# Antibody Fv design against a core-binding domain protein from Neolewinella aurantiaca

Target sequence: MAHHPDCQPDIDRFVAHLRVAGMTSSTIINYARSLRDLMEYHHAEADAITARDILAFLAEREKSIGKSTLNTLCYALKYFYGKVLGDPDRIAVDFEDQLRNFSSRQANQFQPQTAR

Starting Fv: VH: DVQLQESGPSLVKPSQTLSLTCSVTGDSISYGSWSWIRKFPGNRLEYMGYVGSYGQTYYNPSLKSRISITRDTSKNQYYLDLNSVTTEDTATYYCANFNLSYWGQGTLVTVSA VL: DIVLTQSPATLSVTPGNSVSLSCRASQSVLRNLHWYQQKSHESPRLLIKYASKRASGIPSRFRGRGRGTRFRLSINSVETEDFGMYFCQQSYDRPFTFGGGTKLEIK

Folding the sequences together gives this model.
């Protein structure tokens, strides 16, 4: 029997950090959802999700959400990896350009199993 | 500071299982992912795989189904089992954290009859 | 697998001179390229993370640059303690891979 990774410990850590930082309830809910969506998309704990995995997730979400919502999603994930995991470079400061290039390459090439 | 230390036999016979232990101090293995890497004679490094904080594993496809990485959070240890070894598995084996910023000292394992 | 090709395989240098080591990736790894030093009978030591950021305690004579598929490690005014092996490693996608190494030796 296969088990999905339990993402609740990473989510709980994120929420606790956001509360200590004084974030609003609305921000905490949206940021936690962003991390949960990433982890569920890859069936993986947050620490094991690579830069390529993050780009693949964002490229897929780009198909169904607006640019403003996508930017908020990116900032939530950047906050988590930077402030909670201490790895700010996992999502580079120029992530919009990185995402544009990644999405353009997927549109121009056959990419086996880039989505999960 | 985080310290990792490999332990296990230095000599293993062909067809047997190579079993190593990584003992971690200064951090809990209950958080994050923890890796095994090996260095062959001739200075070639190979990332073998990791075990995550929820027991989820990743194995390099080059090792196919021969590899198993497990952990015991109560002992703060994680383990490598490599089945059906051959002389080509002779290498120095390292444990390391996920982003490979902390490494153990390494243990040479020789596979020989 | 993402292949990392390091050149040259061996680099001979007189202490005090500066050197540059190359790492080329078979596909873009963005800035997810890291440099390690390994001296005889030691474990790898992280020097540079994310192409250009020195790890804690690394002297400023070590500098990294690059993105995408082409990366370089520079060592200004090589010291006798700098001789050994240098490896690049990518963390962009699994399996994580290493370059074949560059041996830095005294001329």

The target was a core-binding (CB) domain-containing protein. At the start, the heavy chain lay against target P5 to D10 and H43 to A48. Light-chain CDR-L3 met target A48 to D53, CDR-L2 met the acidic loop at D87 and D89, and CDR-L1 reached Q98.

All structures and effects on binding here were computed, and none was measured. Numbering runs sequentially along each chain. Each round changed the parent, meaning the best design so far.

Round 1. Heavy-chain S33N and light-chain Y50F/F96N altered a hydrogen bond to target E45, a hydrogen bond and packing at target D87, and packing against target T50, respectively. Computed binding held level, and the parent was kept. The Fv shifted pose, with F50 against target D89 and A92, N33 making only glancing contacts and N96 none that lasted. The shift makes the individual changes hard to judge.

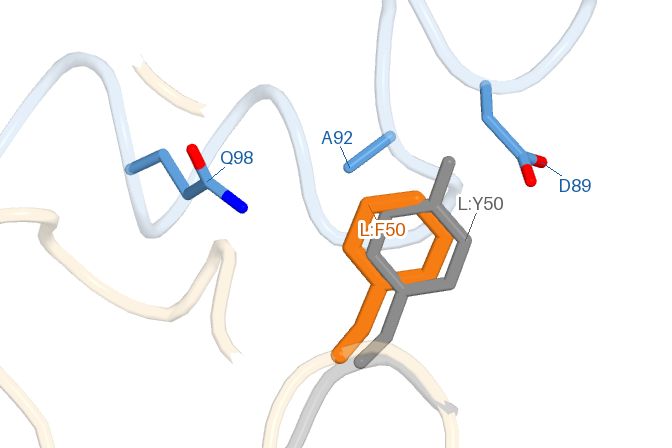
Light-chain Y50F near target D89, A92 and Q98, with the old binder laid onto the new pose, the old side chain gray, the new one orange and target residues blue. Dashes in these pictures mark polar contacts in a single prediction; a bond that most other predictions lack is treated as absent in the text.

Round 2. Light-chain N32R/Y92E replaced an asparagine that grazed target A51 and a tyrosine that lay against target A51 and R52, its backbone hydrogen-bonded to T50 and R52. The variant underperformed badly in silico and was dropped. It could not be placed reliably. Losing the ring or bringing arginine near target R90 could be responsible.

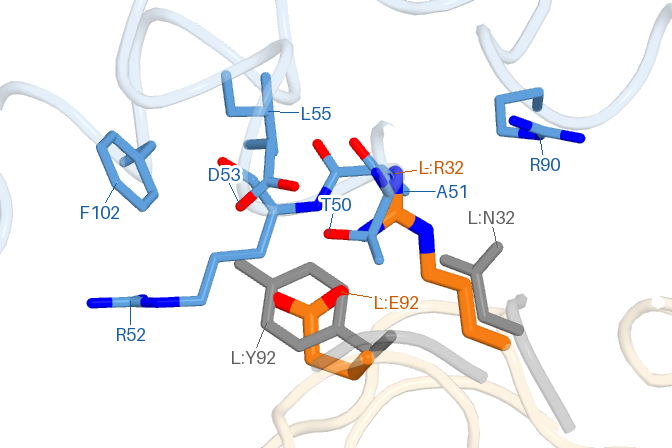
Light-chain N32R/Y92E, laid onto the parent's pose, near target A51, R52, D53 and R90.

Round 3. Light-chain N32E/Y50R/F96A changed the residue beside target A51, the tyrosine on target D87 and D89, and the ring against target T50. Computed binding went down steeply, so the parent stayed. No dependable complex emerged. Removing both aromatic rings may have cost more than any charge pairing could repay.

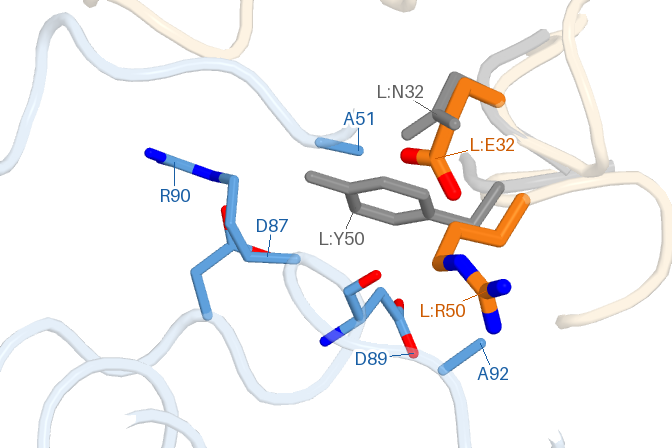
Light-chain N32E/Y50R near target A51, D87, D89 and R90.

Round 4. Light-chain R94S shortened an arginine that formed a salt bridge with target D53 and a hydrogen bond to the target A48 backbone. This change alone sent computed binding far down and was discarded. The pose became uncertain, probably because serine has neither the reach nor the charge for those bonds.

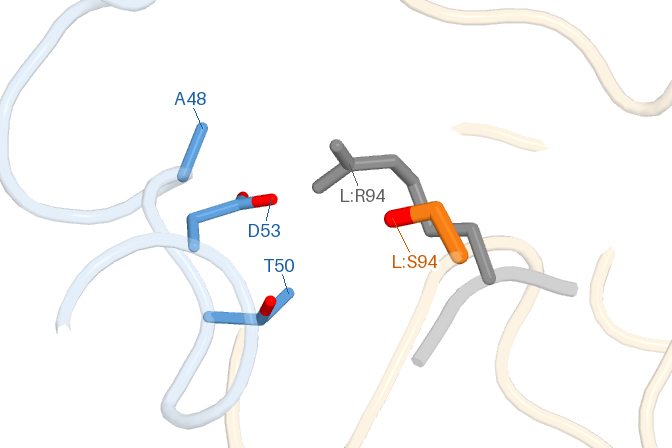
Light-chain R94S near target A48, T50 and D53.

Round 5. Heavy-chain Y54I came with light-chain S28A. The tyrosine had covered target P5, P9 and E45 and hydrogen-bonded to D10 and the D6 backbone, while the serine had no stable contact. The variant matched the parent in silico without replacing it. I54 touched only target P5, A28 stayed free, and heavy-chain Q56 lost its bond to target H43. The tyrosine's contacts were apparently dispensable.

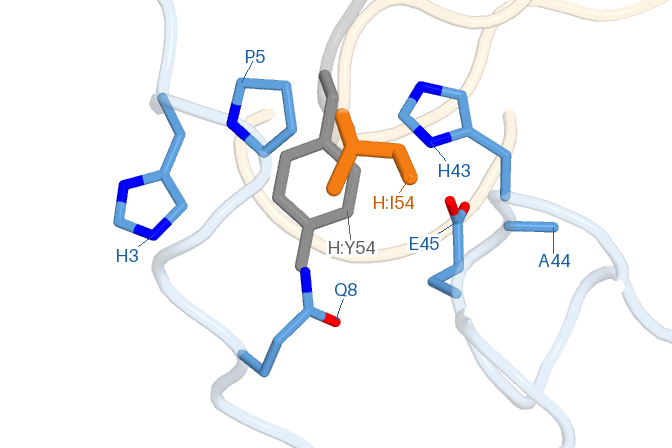
Heavy-chain Y54I near target P5, H43 and E45, with the old binder laid onto the new pose.

Round 6. Light-chain S28I put a larger hydrophobic group on the same uninvolved CDR-L1 position. Computed binding hardly moved, and the parent remained. I28 only brushed target R105, which suits a peripheral position. The bond from heavy-chain Q56 to target H43 vanished again.

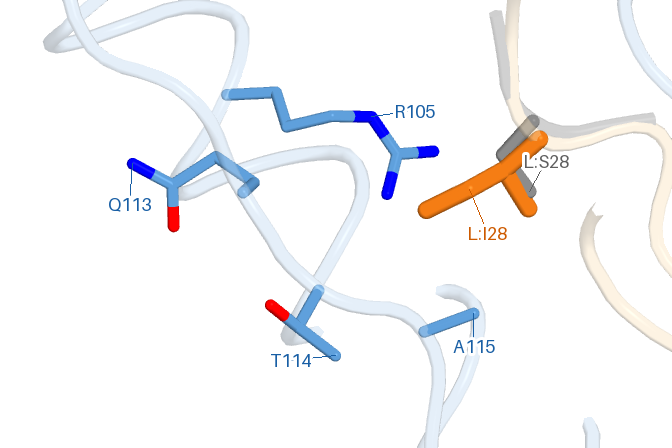
Light-chain S28I near target R105, Q113 and T114.

Round 7. Heavy-chain Q56D changed the glutamine bonded to the target H43 backbone. It fell far below the parent in silico and was set aside. No trustworthy pose was found. Since that bond had already disappeared without cost, the likelier cause was a negative charge placed near target E45.

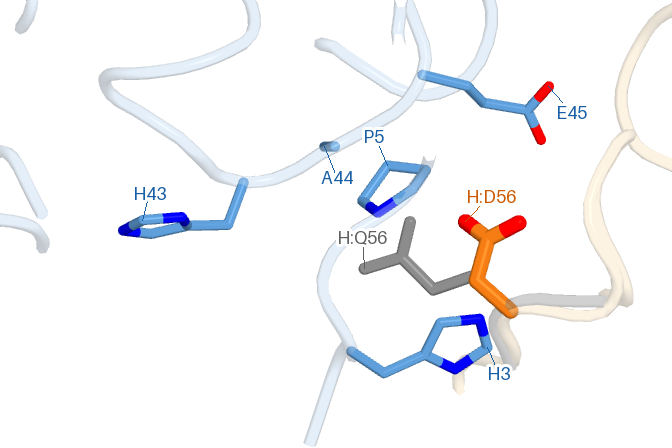
Heavy-chain Q56D near target P5, H43 and E45.

Round 8. Heavy-chain F98L/N99K changed a CDR-H3 ring resting on target D47 and A48 and a neighbor with no lasting contact. Computed binding went up, and this became the parent. L98 kept the packing, while K99 formed a salt bridge with target D87, despite lying near R90. Light-chain Y92 gained target L55, and heavy-chain Q56 let go of target H43. The salt bridge is a plausible cause, though neither change was tested alone.

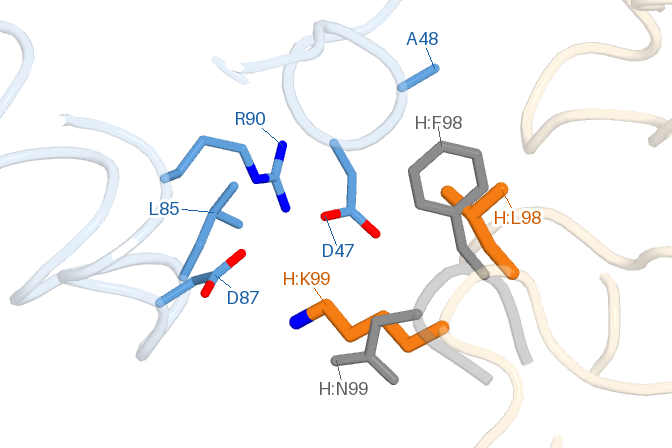
Heavy-chain F98L/N99K near target D47, A48, D87 and R90.

Round 9. Heavy-chain S33F and light-chain Y50F/Y92F removed hydroxyls from the serine bonded to target E45, the tyrosine bonded to target D87, and the tyrosine against target A51, R52 and L55. The variant underperformed in silico and was not kept. F92 preserved its contacts, but F50 and F33 offered only packing, the latter against target E45, D47 and A48. Heavy-chain Y50 lost target A48. Lost hydrogen bonds or crowding at position 33 may have hurt, although round 1 tolerated losing the same bonds in another pose.

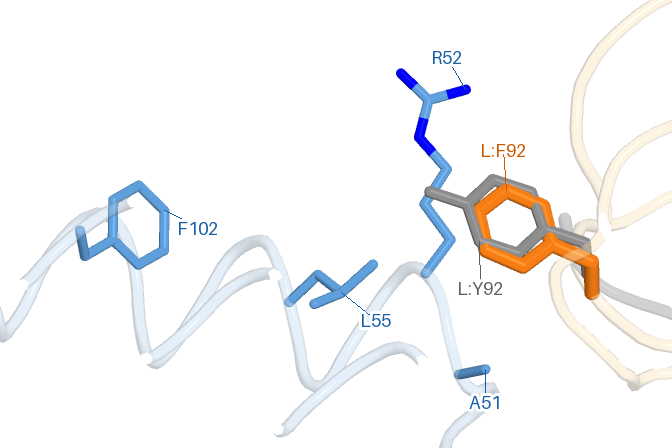
Light-chain Y92F near target A51, R52, L55 and F102.

Round 10. Heavy-chain L98N and light-chain Y92I/R94K changed the leucine on target D47 and A48, the tyrosine on target A51, R52 and L55, and the arginine paired with target D53. Computed binding went down, leaving the parent in place. N98 hydrogen-bonded to target D47, but I92 lost target A51 and L55, and light-chain F96 left target T50. K94 kept the bond to target A48 without the salt bridge. The weaker CDR-L3 grip probably outweighed the new bonds.

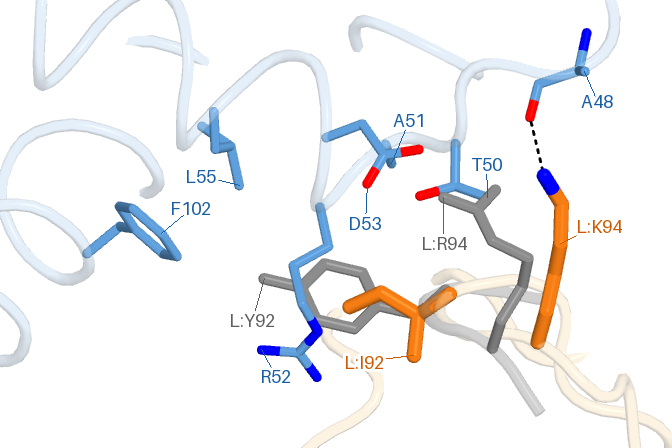
Light-chain Y92I/R94K near target A48, A51, R52, D53 and L55.

Round 11. Heavy-chain Q56V replaced a glutamine that now only skimmed target E45. Computed binding was essentially unchanged, and the parent stood. V56 grazed target H43, and packing against target E45 passed from heavy-chain Y54 to S53. This supports charge, rather than loss of glutamine, as the problem in round 7.

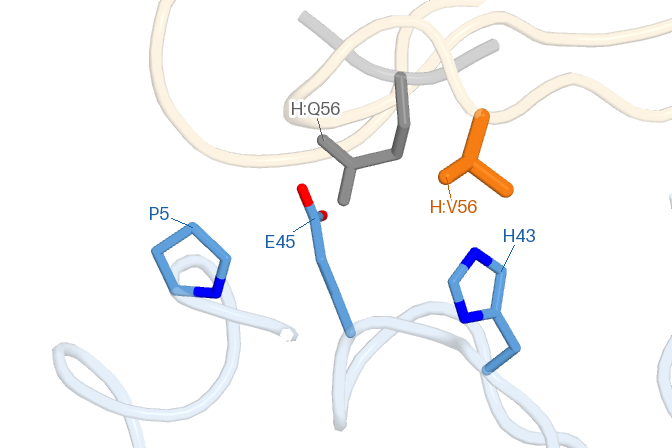
Heavy-chain Q56V near target P5, H43 and E45.

Round 12. Heavy-chain G52R and light-chain L30N/D93Y changed a glycine close to target E45, a leucine against target Q98, and an aspartate salt-bridged to target R52. The result was a large drop in computed binding, and the changes were abandoned. The complex was too uncertain to interpret. Crowding by arginine and loss of the salt bridge are both possible causes.

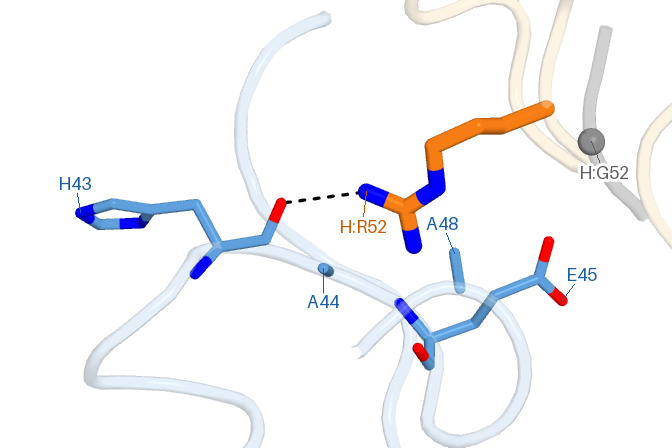
Heavy-chain G52R near target H43, E45 and A48.

Round 13. Heavy-chain G52N/L98Y and light-chain Y92F changed the glycine by target E45, the leucine on target D47 and A48, and the tyrosine beside target R52. The parent outperformed this variant by a wide margin in silico and was retained. N52 and Y98 bonded to the backbones of target H43 and A48, and F92 kept its contacts. However, heavy-chain Y50 lost target A48 and heavy-chain Y54 lost target P9. Added bulk may have displaced CDR-H2, but the contacts do not explain so large a fall.

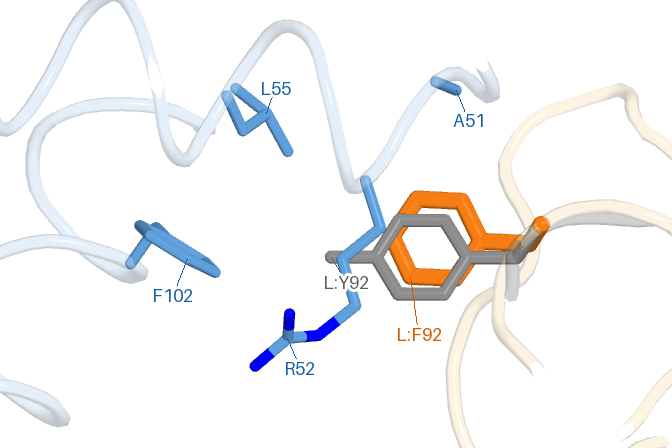
Light-chain Y92F near target A51, R52, L55 and F102.

Round 14. Heavy-chain Q56R/L98F and light-chain L30E changed residues that grazed target E45, rested on target D47 and A48, and touched target Q98, respectively. Computed binding stayed about even, so the parent continued. R56 formed a salt bridge with target D6 and E30 another with target R105, while F98 held only target D47. The extra ion pairs brought no net gain, perhaps because they were exposed to water.

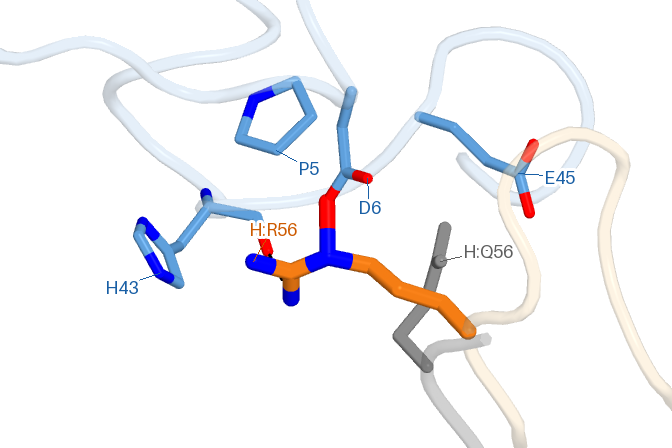
Heavy-chain Q56R near target P5, D6, H43 and E45.

Round 15. Heavy-chain Y54R/Q56H and light-chain N32F replaced the tyrosine against target P9 and E45, the glutamine just reaching E45, and the asparagine loosely beside target A51 and D89. The variant outperformed the parent in silico and succeeded it. R54 kept the packing and formed a salt bridge with target D10. H56 lay against target P5 and E45, and both new heavy-chain residues bonded to E45 through their backbones. F32 settled against target A51 and R90, while heavy-chain S33 switched from target E45 to D47. Better charge matching and fuller packing may both have helped, but no change can be credited alone.

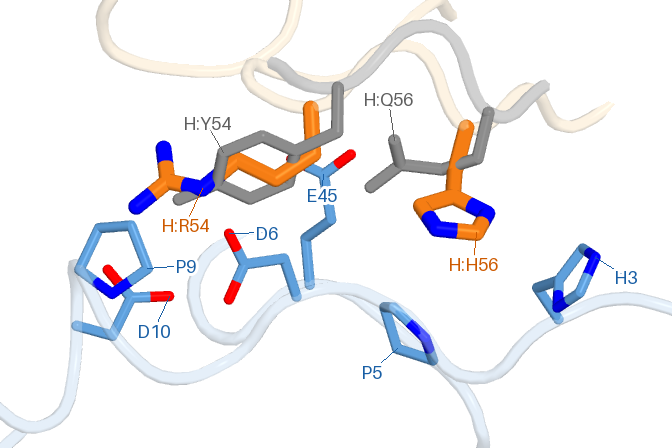
Heavy-chain Y54R/Q56H near target P5, D6, P9, D10 and E45.

Round 16. Heavy-chain R54L and light-chain L30F/F32R changed the arginine paired with target D10, the leucine on target Q98, and the ring against target A51 and R90. Computed binding plunged, and the parent was kept. No reliable pose remained. Isoleucine had been tolerated at heavy-chain 54 earlier, whereas arginine at light-chain 32 had also accompanied the fall in round 2, making repulsion from target R90 a reasonable suspect.

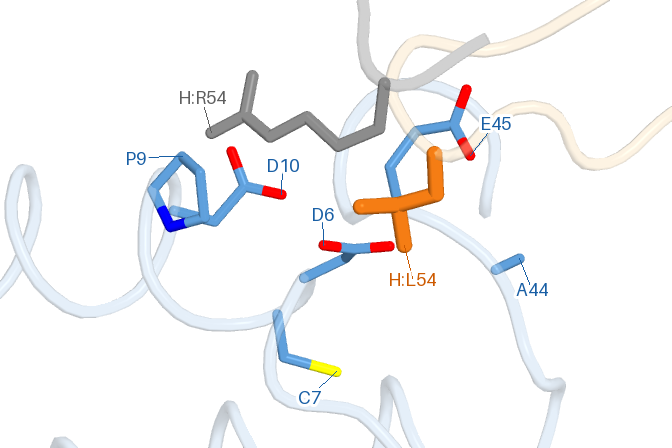
Heavy-chain R54L near target D6, P9, D10 and E45.

Round 17. Light-chain L30S replaced the leucine against target Q98 with a small polar residue. It underperformed in silico and was not carried forward. S30 hydrogen-bonded to target Q98, and heavy-chain R54 gained a salt bridge with target E45. Neither apparently repaid the lost packing, which the longer glutamate in round 14 had retained.

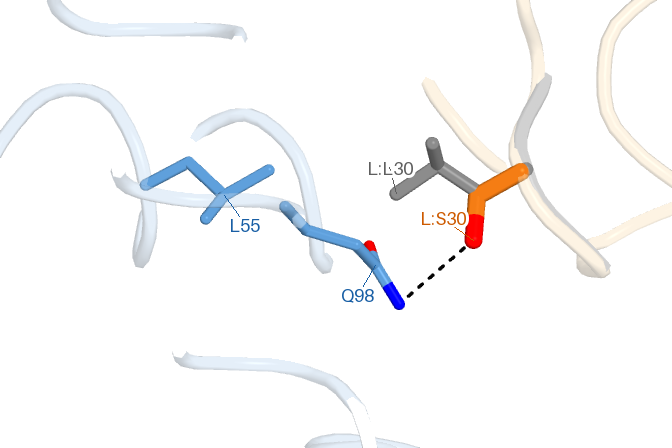
Light-chain L30S near target L55 and Q98.

Round 18. Light-chain F32H changed the ring lying against target A51 and R90. Computed binding rose, and the variant became the parent. H32 kept the packing on target A51 and added a hydrogen bond to the R90 backbone, while light-chain Y50 regained packing against target D87. Imidazole probably suits this spot by combining a flat surface with a hydrogen-bond donor.

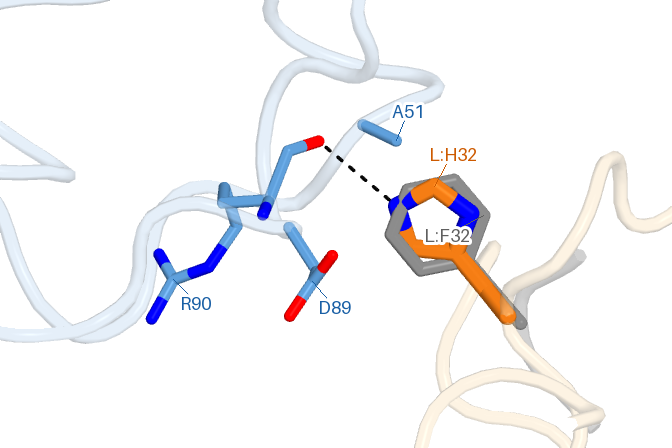
Light-chain F32H near target A51, D89 and R90.

The round 18 design was the best overall. It carried heavy-chain Y54R/Q56H/F98L/N99K and light-chain N32H, and far outperformed the starting Fv in silico, with a confidently predicted interface.

Final Fv: VH: DVQLQESGPSLVKPSQTLSLTCSVTGDSISYGSWSWIRKFPGNRLEYMGYVGSRGHTYYNPSLKSRISITRDTSKNQYYLDLNSVTTEDTATYYCANLKLSYWGQGTLVTVSA VL: DIVLTQSPATLSVTPGNSVSLSCRASQSVLRHLHWYQQKSHESPRLLIKYASKRASGIPSRFRGRGRGTRFRLSINSVETEDFGMYFCQQSYDRPFTFGGGTKLEIK

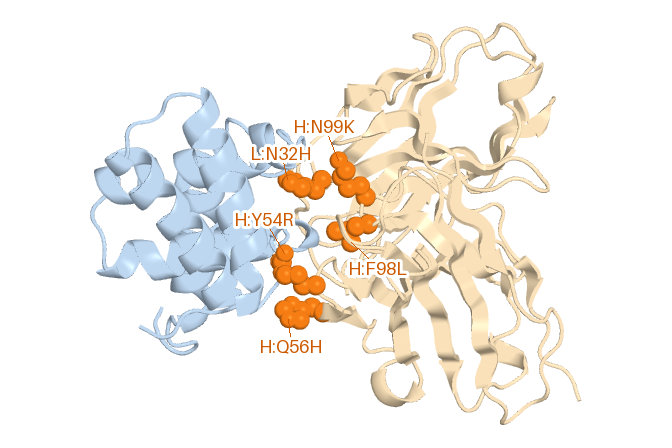
The final complex, with the target pale blue, the binder pale orange and side chains that differ from the start as orange spheres.

The predictions favor an interface centered on target E45 to D53. In the light chain, they favor arginine at 94 for target D53 and the A48 backbone, leucine at 30 against target Q98, and histidine at 32 between target A51 and R90, each supported by a single change. Less directly, they favor an aromatic ring at 92 over target A51, R52 and L55, aspartate at 93 for target R52, and tyrosine at 50 on the acidic loop.

In the heavy chain, they favor R54 and H56 facing target D6, D10 and E45, a small hydroxyl at 33, and L98 with K99 in CDR-H3. These preferences came from combined changes, and the salt bridge from K99 to target D87 was not among the final contacts.

The predictions argue against an acid at heavy-chain 56 and against serine at light-chain 30 or 94. More tentatively, they disfavor arginine or glutamate at light-chain 32 and anything larger than glycine at heavy-chain 52. Light-chain 28 made little difference, and new hydrogen bonds or salt bridges did not by themselves ensure better computed binding.